# An arginine on a strand: fitting a minibinder to an IgGFc-binding protein-like target

An arginine projects from a strand of the target, and in the starting model a helix of the binder lay across it. The target is an IgGFc-binding protein-like sequence from Saccoglossus kowalevskii, possibly a single domain of the full protein, and the binder is a helical miniprotein of 81 residues. All structures and binding effects here were computed, and none should be taken as an experimental result.

Target sequence: MTFEVRQMYDVIIITMYVTEGSASGDPHMTTFDGRRFSWQGVCWYTFFKACTTHPEFEVTAKFEPRVDTEQFKTRTVSFNVTVGNQYAIVNRRNVVTGSIGNKHVDSTVIHIKEDEHLITLMFKSKDTTFTLEWTLSKHLLKTTISGTDYNGKLCGLLGNADGDKRNDFQTPDGIEVSDVTTFGESWKINEIM

Starting binder: RLDEEIEEKLEKERDKLSYEEKQVLDEILNKFDDLFPKASKSLQYAVYAESIELVKTGSKEVVFKKFMDYMKEVEKALKNQ

Here is the predicted structure of the unmutated complex.
């Protein structure tokens, strides 16, 4: 039914250098390249990272089962951002920051703004800016990339950001798969025994 | 404000779909995005809403046929603008 959508003149907006990926609701995912997929992840997964042996940054997300639905459904409840040796952990409404190893921190690299309904995290790597917007009431974690330094060089649930959504289902070993559950579960972060 | 209300209603309607229906929905919406990469938000909402109803109407094959017919209608409408 489309009668609830207002008929308007369409405006074509071409946005260069801005790429977006997200997890919303129960969860339905959209990669940086626009590929939609859904599966019921549980616990922690790599949302996206710089795809190198020693990532400059990594974002992980936690999905938790819903208790109020007849069907088994999960939703995003928490995420971690690591940039170099600094980190931010967002668990529902709570934000914790810190650093790994040496206590001395020359400058903050993860910038955080907390509003009543929106928590925004921002970090920069090379000339590219990553902005994460977290809306707990919608279980929505949205990442906007401004810049091109990491095109084709990301990996995780949100794909590689190379402009081609068909190759976004790659496992950590770089193997392309077609099954959404195989893809999603390949990025699960397993707890040590 | 109005976009938030429309999105919220669409999310609720999507949540009612079975797992299989959600997978088909993702597939047809991925195809819509390929066919109309510059679609307005208004068009995206309309297609999303109609696609939610289409996936309830039959097998994956039946749904894909109806969806492709719908995309021909969308293309025709856009050329008349």
């Amino acid at each position: 039914m489309t009668f609830e959508v207002r008929q308007m003149y369409d405006v074509i907006i071409i946005t260069m250098y801005v790429t977006e990926g997200s997890a919303s609701g129960d969860p339905h995912m959209t990669t940086f390249d626009g590929r939609r997929f859904s599966w019921q992840g549980v616990c922690w997964y790599t949302f996206f990272k710089a795809c190198t042996t020693h990532p400059e940054f990594e974002v992980t997300a936690k999905f938790e089962p819903r208790v109020d639905t007849e069907q088994f459904k999960t939703r995003t409840v928490s995420f971690n951002v690591t940039v170099g040796n600094q980190y931010a952990i967002v668990n529902r409404r709570n934000v914790v920051t810190g650093s790994i190893g040496n206590k001395h921190v020359d400058s903050t690299v993860i910038h955080i703004k907390e509003d009543e309904h929106l928590i925004t995290l921002m970090f920069k790597s090379k000339d590219t800016t990553f902005t994460l917007e977290w809306t707990l009431s919608k279980h929505l974690l949205k990442t906007t990339i401004s810049g091109t330094d990491y095109n084709g060089k990301l990996c995780g649930l949100l794909g590689n950001a190379d402009g081609d959504k068909r190759n976004d289902f790659q496992t950590p070993d770089g193997i392309e798969v077609s099954d959404v559950t195989t893809f999603g579960e390949s990025w699960k972060i397993n707890e040590i025994m | 404000r109005l976009d938030e209300e429309i999105e919220e209603k669409l999310e609720k309607e999507r949540d009612k779909l079975s797992y299989e229906e959600k997978q088909v929905l993702d597939e047809i919406l991925n195809k819509f995005d390929d066919l109309f990469p510059k679609a307005s938000k208004s068009l995206q909402y309309a297609v999303y809403a109609e696609s939610i109803e289409l996936v309830k109407t039959g097998s994956k094959e039946v749904v894909f046929k109806k969806f492709m017919d719908y995309m021909k209608e969308v293309e025709k409408a856009l050329k008349n603008q």

That arginine is the target's Arg36. From the binder's helix 2, Asp26, Leu29 and Asn30 rested against it, and Asp33 formed a salt bridge with it. Further along, binder Asp34 paired with the target's Lys165. On helix 1, Glu11 and Arg14 met the target's His28, while binder Asp15 and Lys22 sat near target residues of their own charge, Asp26 and Lys73 respectively.

Each mutant was made from, and compared with, the working design, meaning the best one so far. Mutations always refer to binder residues.

## Helix 2 and the binder's periphery

Ile6→Ala and Asp33→Val, made together, were predicted to impair binding severely. Ile6, on helix 1, had no lasting contact with the target, whereas Asp33 had paired with the target's Arg36. The mutant could not be placed reliably. Valine cannot form a salt bridge, which makes position 33 the natural suspect, but a smaller residue at position 6 might also have loosened the binder's own fold.

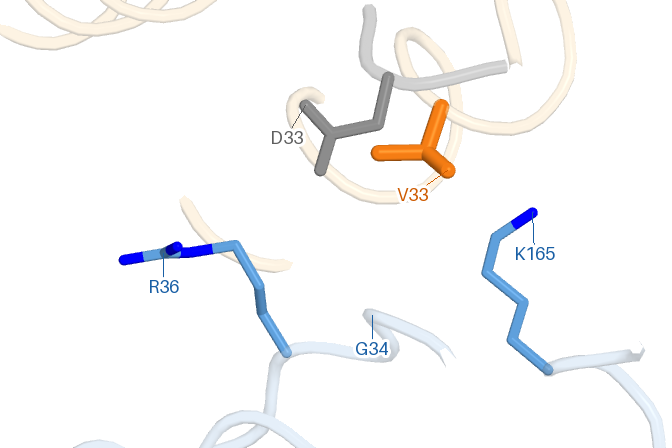
Asp33→Val near the target's Gly34, Arg36 and Lys165, with the old side chain in gray, the new one in orange and target residues in blue. In every panel, a dashed line is a polar contact in that particular model; the text goes by what most predictions agree on, which may be fewer bonds.

Ser40→Asn was predicted to be harmless, with no real gain either. Neither side chain engaged the target consistently from this binder loop, so exchanging one small polar residue for another probably had little to disturb. The working design stayed as it was.

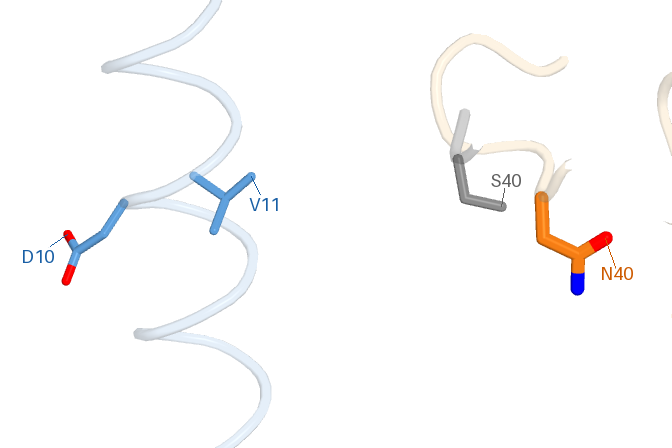
Ser40→Asn, with the target's Asp10 and Val11.

Tyr19→Lys, on helix 2, was predicted to diminish binding. The tyrosine had only grazed the target's Ser38 and Thr181, yet with lysine the model found no dependable arrangement of the complex. Such light contacts do not explain the loss, although the added positive charge may have contributed.

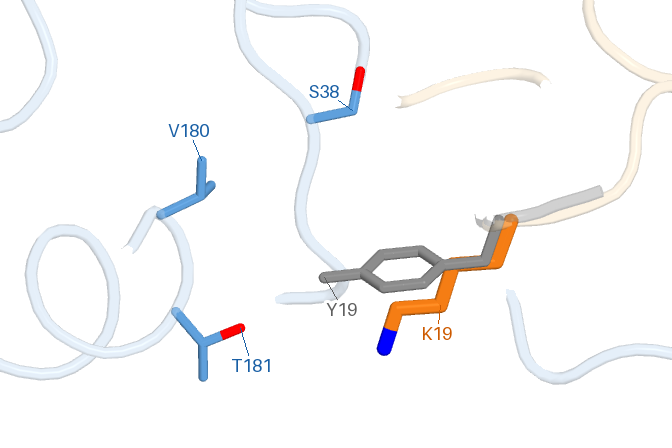
Tyr19→Lys beside the target's Ser38, Val180 and Thr181.

The pair Lys9→Tyr and Asp34→Glu was predicted to be harmful. Lys9, on helix 1, had not been part of the interface, while Asp34 had formed the salt bridge to the target's Lys165. Glutamate keeps the charge but carries it one carbon further out, which can spoil a close pairing. The mutant's placement was too uncertain to show whether that happened.

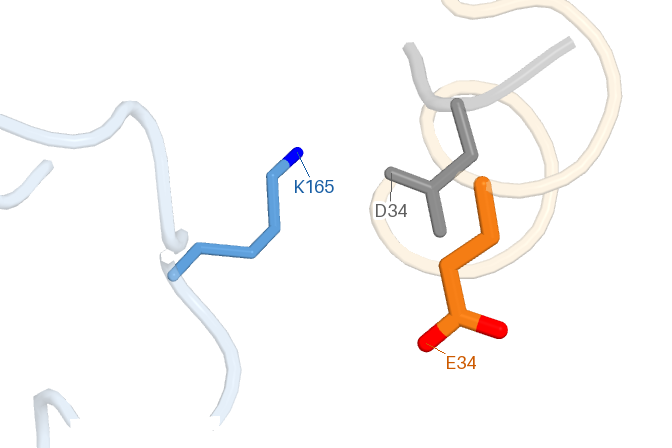
Asp34→Glu and the target's Lys165.

On its own, Lys9→Tyr was predicted to leave binding essentially unchanged, and it was not kept. Like the lysine, the tyrosine made no persistent target contact. This points to Asp34→Glu as the likely problem in the preceding pair, and suggests that side-chain length matters there as well as charge.

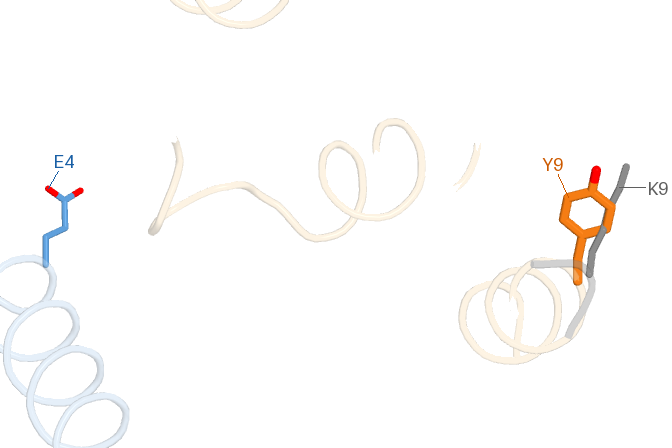
Lys9→Tyr, shown with the target's Glu4.

Glu4→Arg, near the start of the binder's helix 1, was predicted to destabilize the complex. The glutamate had brushed the target's Lys138, and the arginine mutant had no trustworthy pose. Turning an acid into a base near a lysine could introduce repulsion, though the original contact was slight enough that this remains a guess.

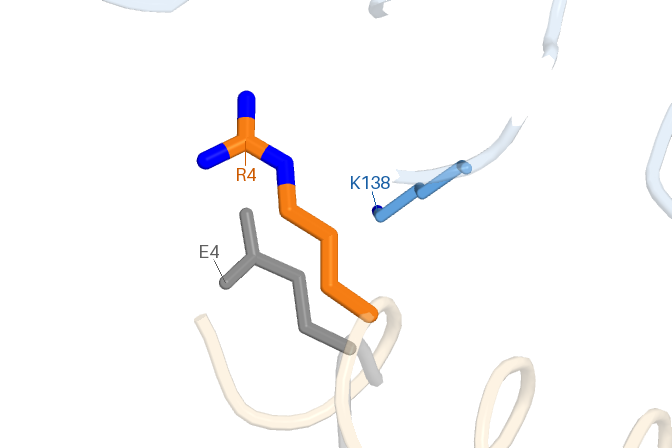
Glu4→Arg near the target's Lys138, with the mutant laid onto the earlier design's pose.

Leu29→Lys was predicted to be very harmful. From helix 2, the leucine had leaned against the target's Arg36, whose side chain offers a nonpolar stem as well as a charged tip. With lysine, the binder no longer settled convincingly on the target. It probably traded a snug hydrophobic contact for a positive charge next to another.

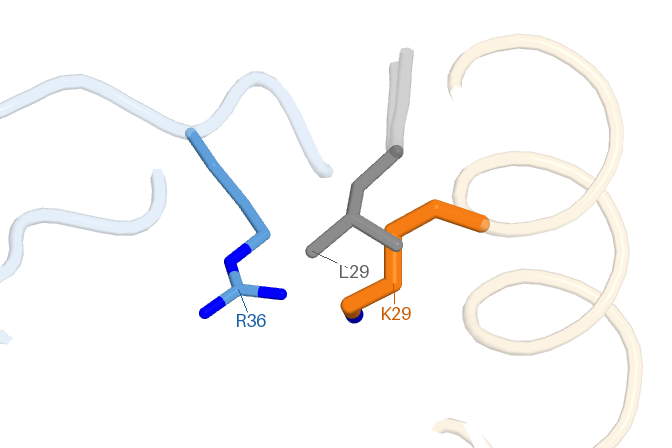
Leu29→Lys against the target's Arg36.

## His28 and the loop around Lys73

Lys22→Asp was predicted to boost binding greatly. The lysine, on helix 2, had sat close to the target's Lys73, whereas the aspartate hydrogen-bonded to the target's His28. The binder shifted, bringing the backbones of its Leu17 and Tyr19 into hydrogen bonds with the target's Gln71 and laying Tyr19 against that residue. Binder Glu11 lost its hydrogen bond to His28, and Arg14 lost its bond to the target's Ser38. Relief of the repulsion between the lysines plausibly allowed this new fit, and the mutant became the working design.

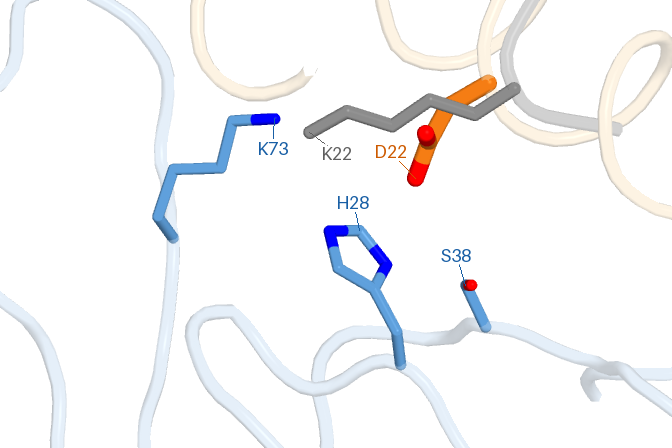
Lys22→Asp among the target's His28, Ser38 and Lys73.

Together, Tyr19→Asn and Glu73→Lys were predicted to improve binding. The tyrosine had been lying against the target's Gln40, Gln71, Phe72 and Lys73. Asparagine gave up that packing, kept the hydrogen bonds to Gln71 and the Phe72 backbone, and added one to Lys73. Binder Asp22 now formed a salt bridge with that lysine, and the backbone of binder Leu17 switched to it from Gln71.

The binder's own position 73, on helix 4, made no regular target contact before or after. The contacts thus hint that a smaller polar residue at position 19 suited the loop, but neither mutation was tested alone. Both were carried forward.

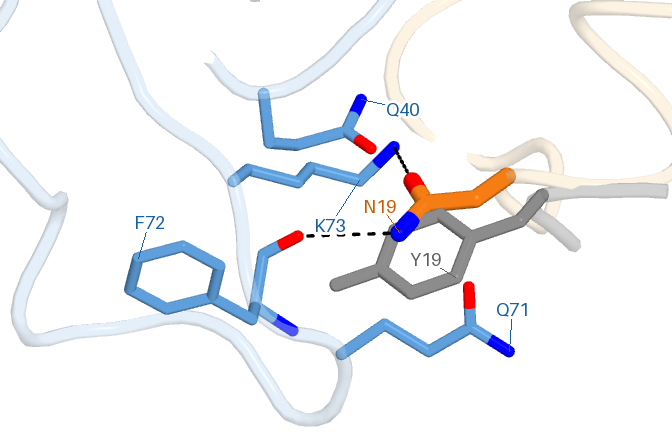
Tyr19→Asn with the target's Gln40, Gln71, Phe72 and Lys73.

Arg14→Tyr was predicted to impair binding. In the working design, this helix 1 arginine lay against the target's His28 and was again hydrogen-bonded to the target's Ser38. Tyrosine preserved the packing but not the hydrogen bond, and a new bond from binder Tyr48 to the target's Arg36 did not make up the difference. Arginine's flexible reach and hydrogen-bond donors may suit this spot better than a rigid ring.

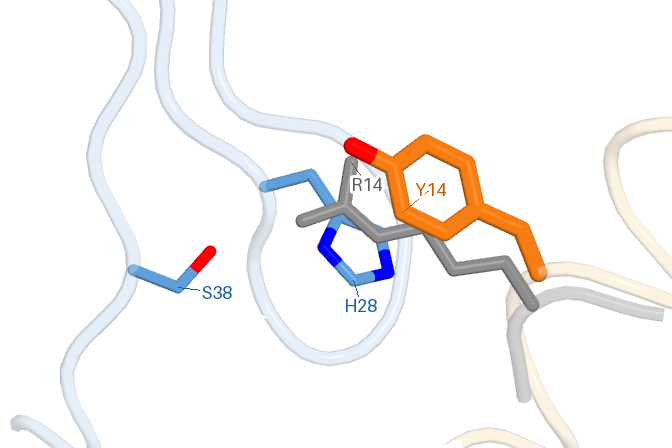
Arg14→Tyr beside the target's His28 and Ser38.

## Around Arg36 and Lys165

Asn30→Tyr was predicted to diminish binding. The asparagine had rested on the target's Arg36 and hydrogen-bonded to its backbone, while its own backbone bonded to the target's Lys165. Tyrosine lost those bonds and lay against the target's Arg35 and Lys165 instead. The salt bridges were reshuffled, with binder Asp33 taking Lys165 and Asp34 moving to the target's Arg166, and binder Arg14 gained a hydrogen bond to His28. These new contacts apparently could not replace a short amide fitted to the strand's backbone.

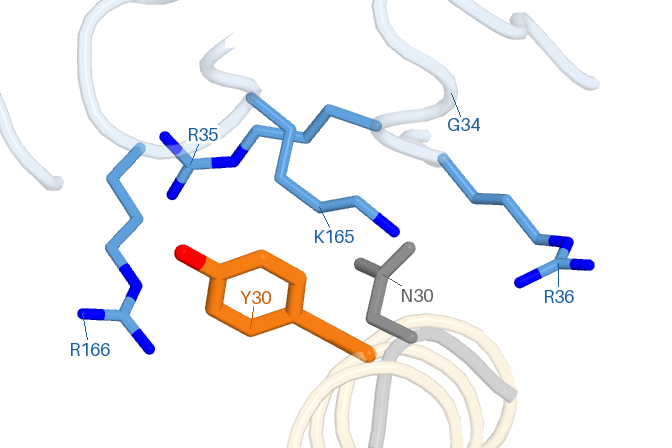
Asn30→Tyr with the target's Gly34, Arg35, Arg36, Lys165 and Arg166.

Reversing a charge with Asp34→Lys was predicted to destabilize the complex. The salt bridge to the target's Lys165 disappeared, and the new lysine found no steady partner. The backbone of binder Asn30 also let go of Lys165, suggesting that the aspartate had helped hold that flexible side chain in place.

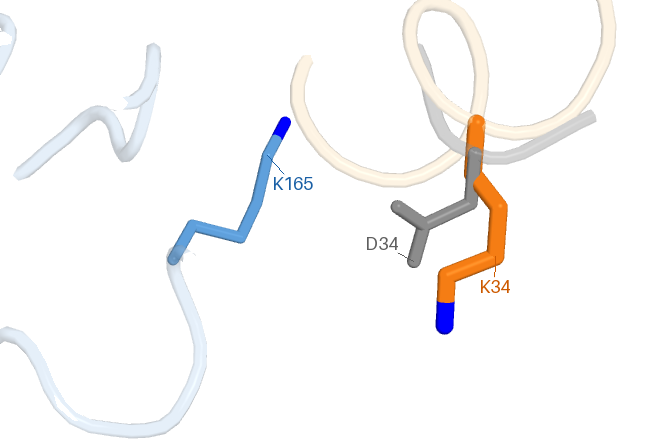
Asp34→Lys and the target's Lys165.

The combination of Glu11→Gln and Asp33→Trp was predicted to diminish binding sharply. Position 11 changed little, skimming the target's Ser24 and His28 in both forms and also Gly25 as glutamine. Tryptophan abandoned the salt bridge to the target's Arg36 and made only glancing contact with Lys165. Binder Arg14 gained a hydrogen bond to His28 but came close to the like-charged Arg36. Both mutants lacking Asp33 fared very poorly, which implicates its charge, although each carried another mutation.

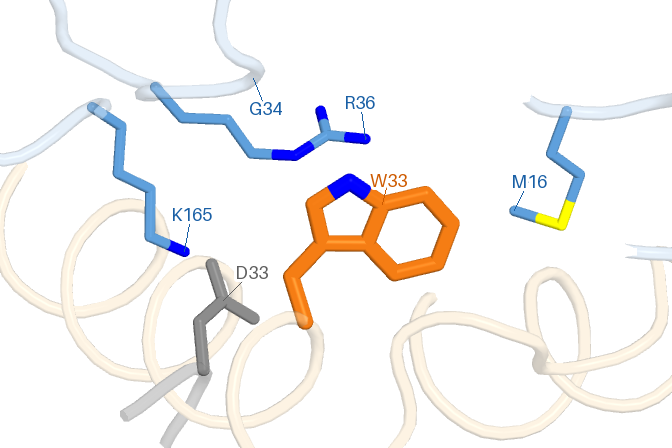
Asp33→Trp near the target's Met16, Gly34, Arg36 and Lys165.

## Contacts along helices 1 and 2

Asn19→Phe was predicted to make little difference to binding, and the asparagine stayed. Its hydrogen bonds to the target's Gln71, Phe72 and Lys73 gave way to a ring resting on the target's Trp39. Meanwhile, binder Arg14 bonded to the target's His28, and binder Asp15 formed a salt bridge with the target's Arg66. The gains seem to have balanced the losses, so position 19 may have more than one workable arrangement.

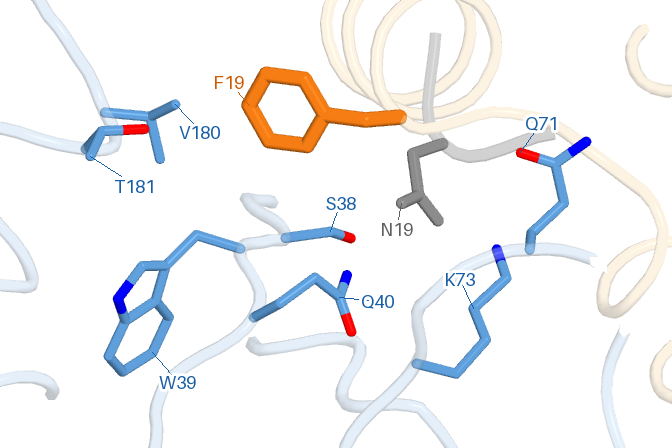
Asn19→Phe among target residues including Trp39, Gln71 and Lys73.

Asn30→His was predicted to impair binding heavily. Histidine only skimmed the target's Gly34, Arg35, Arg36 and Lys165, keeping neither the asparagine's hydrogen bonds nor its packing. As with tyrosine, a ring appeared unable to reproduce the amide's fit to the Arg36 backbone. Histidine also lacked tyrosine's substitute packing, which may be why it cost more.

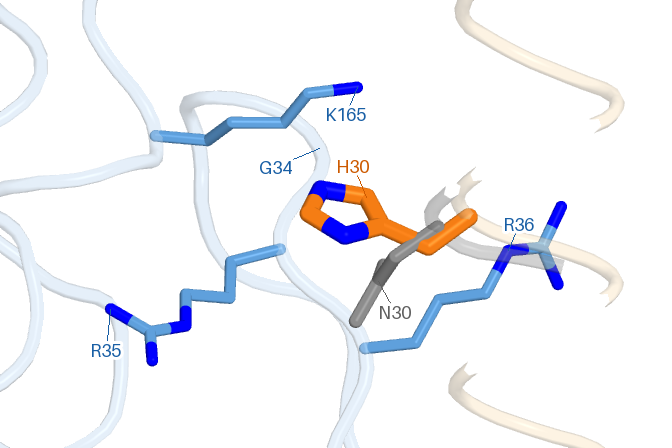
Asn30→His beside the target's Gly34, Arg35, Arg36 and Lys165.

Asp15→Ser, on helix 1, was predicted to be helpful. The aspartate had been close to the target's Asp26, whereas the neutral serine touched the target's Asp26, Arg66 and Lys73 only lightly. Binder Arg14 gained a hydrogen bond to His28, and the backbone of binder Asn19 lost its bond to Gln71. Since serine added so little contact, the benefit probably came from removing repulsion between the acids. This mutant became the working design.

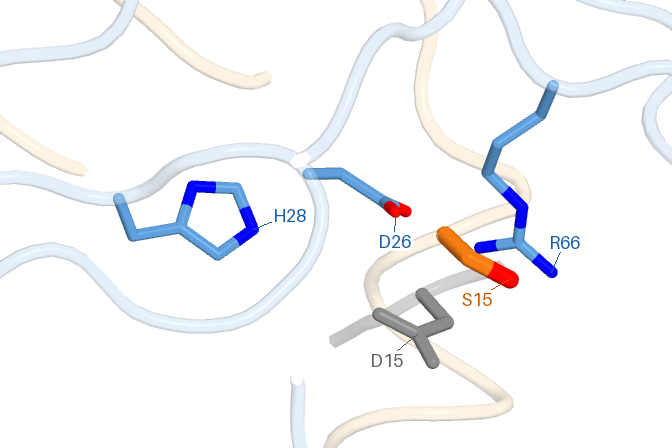
Asp15→Ser with the target's Asp26, His28 and Arg66.

Ser15→Thr was predicted to neither improve nor impair binding appreciably, so serine remained. The binder shifted, and in place of serine's light contacts, threonine hydrogen-bonded to the target's Asp26 and nestled against Thr69. That these contacts brought no clear gain fits the idea that shedding the negative charge was what mattered here.

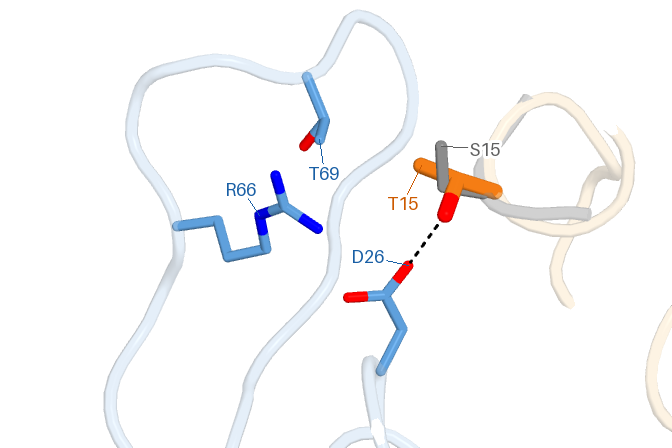
Ser15→Thr near the target's Asp26, Arg66 and Thr69.

Asp26→Arg, on the binder's helix 2, was predicted to destabilize the complex severely. The aspartate had tucked against the target's Arg36 and Phe37 and hydrogen-bonded to both the backbone and side chain of Ser38. No credible pose emerged for the mutant. Arginine is much longer, is unsuited to accepting hydrogen bonds and would bring positive charge to Arg36, any of which could account for the loss.

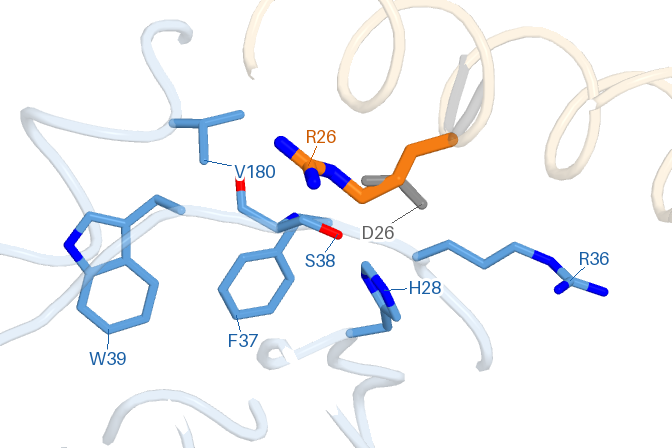
Asp26→Arg near the target's Arg36, Phe37 and Ser38, with the mutant laid onto the earlier design's pose.

## What this target wants

The best design overall carried Asp15→Ser, Tyr19→Asn, Lys22→Asp and Glu73→Lys. It was predicted to bind far better than the starting design, and its interface was modelled with confidence.

Final binder: RLDEEIEEKLEKERSKLSNEEDQVLDEILNKFDDLFPKASKSLQYAVYAESIELVKTGSKEVVFKKFMDYMKKVEKALKNQ

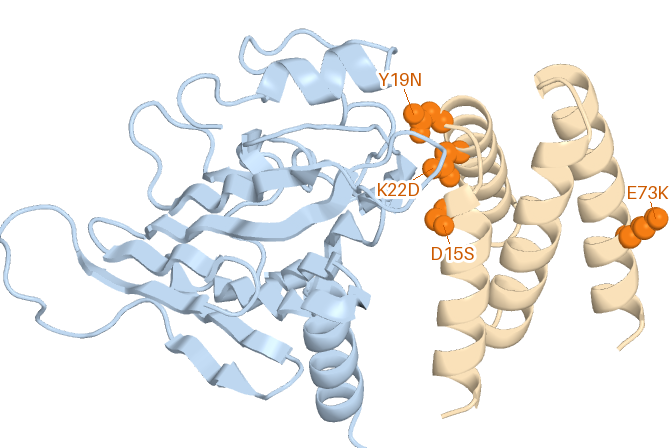
The final complex, with the target in pale blue, the binder in pale orange and side chains that differ from the start as orange spheres.

The predictions favor a largely acidic helix laid across the target's Arg36, between its Lys73 and Lys165. On the binder, that means a short acid at position 26 to bond with Ser38, a hydrophobic leucine at 29 against Arg36, and asparagine at 30 to reach the strand's backbone. Aspartates at 22, 33 and 34 pair with Lys73, Arg36 and Lys165 respectively, though the case for position 33 rests on combined mutations.

At the other end of the interface, the models favor binder Arg14 against the target's His28, the Leu17 backbone bonded to the target's Lys73, and a small neutral residue such as serine or threonine at position 15. Position 19 accepted either asparagine or phenylalanine.

The main things to avoid, by these predictions, are positive charge at binder positions 4, 19, 22, 26, 29 and 34, rings at 14 and 30, and probably a longer acid at 34. Acidity is not favored everywhere, however: position 15 faces the target's own Asp26 and did better uncharged.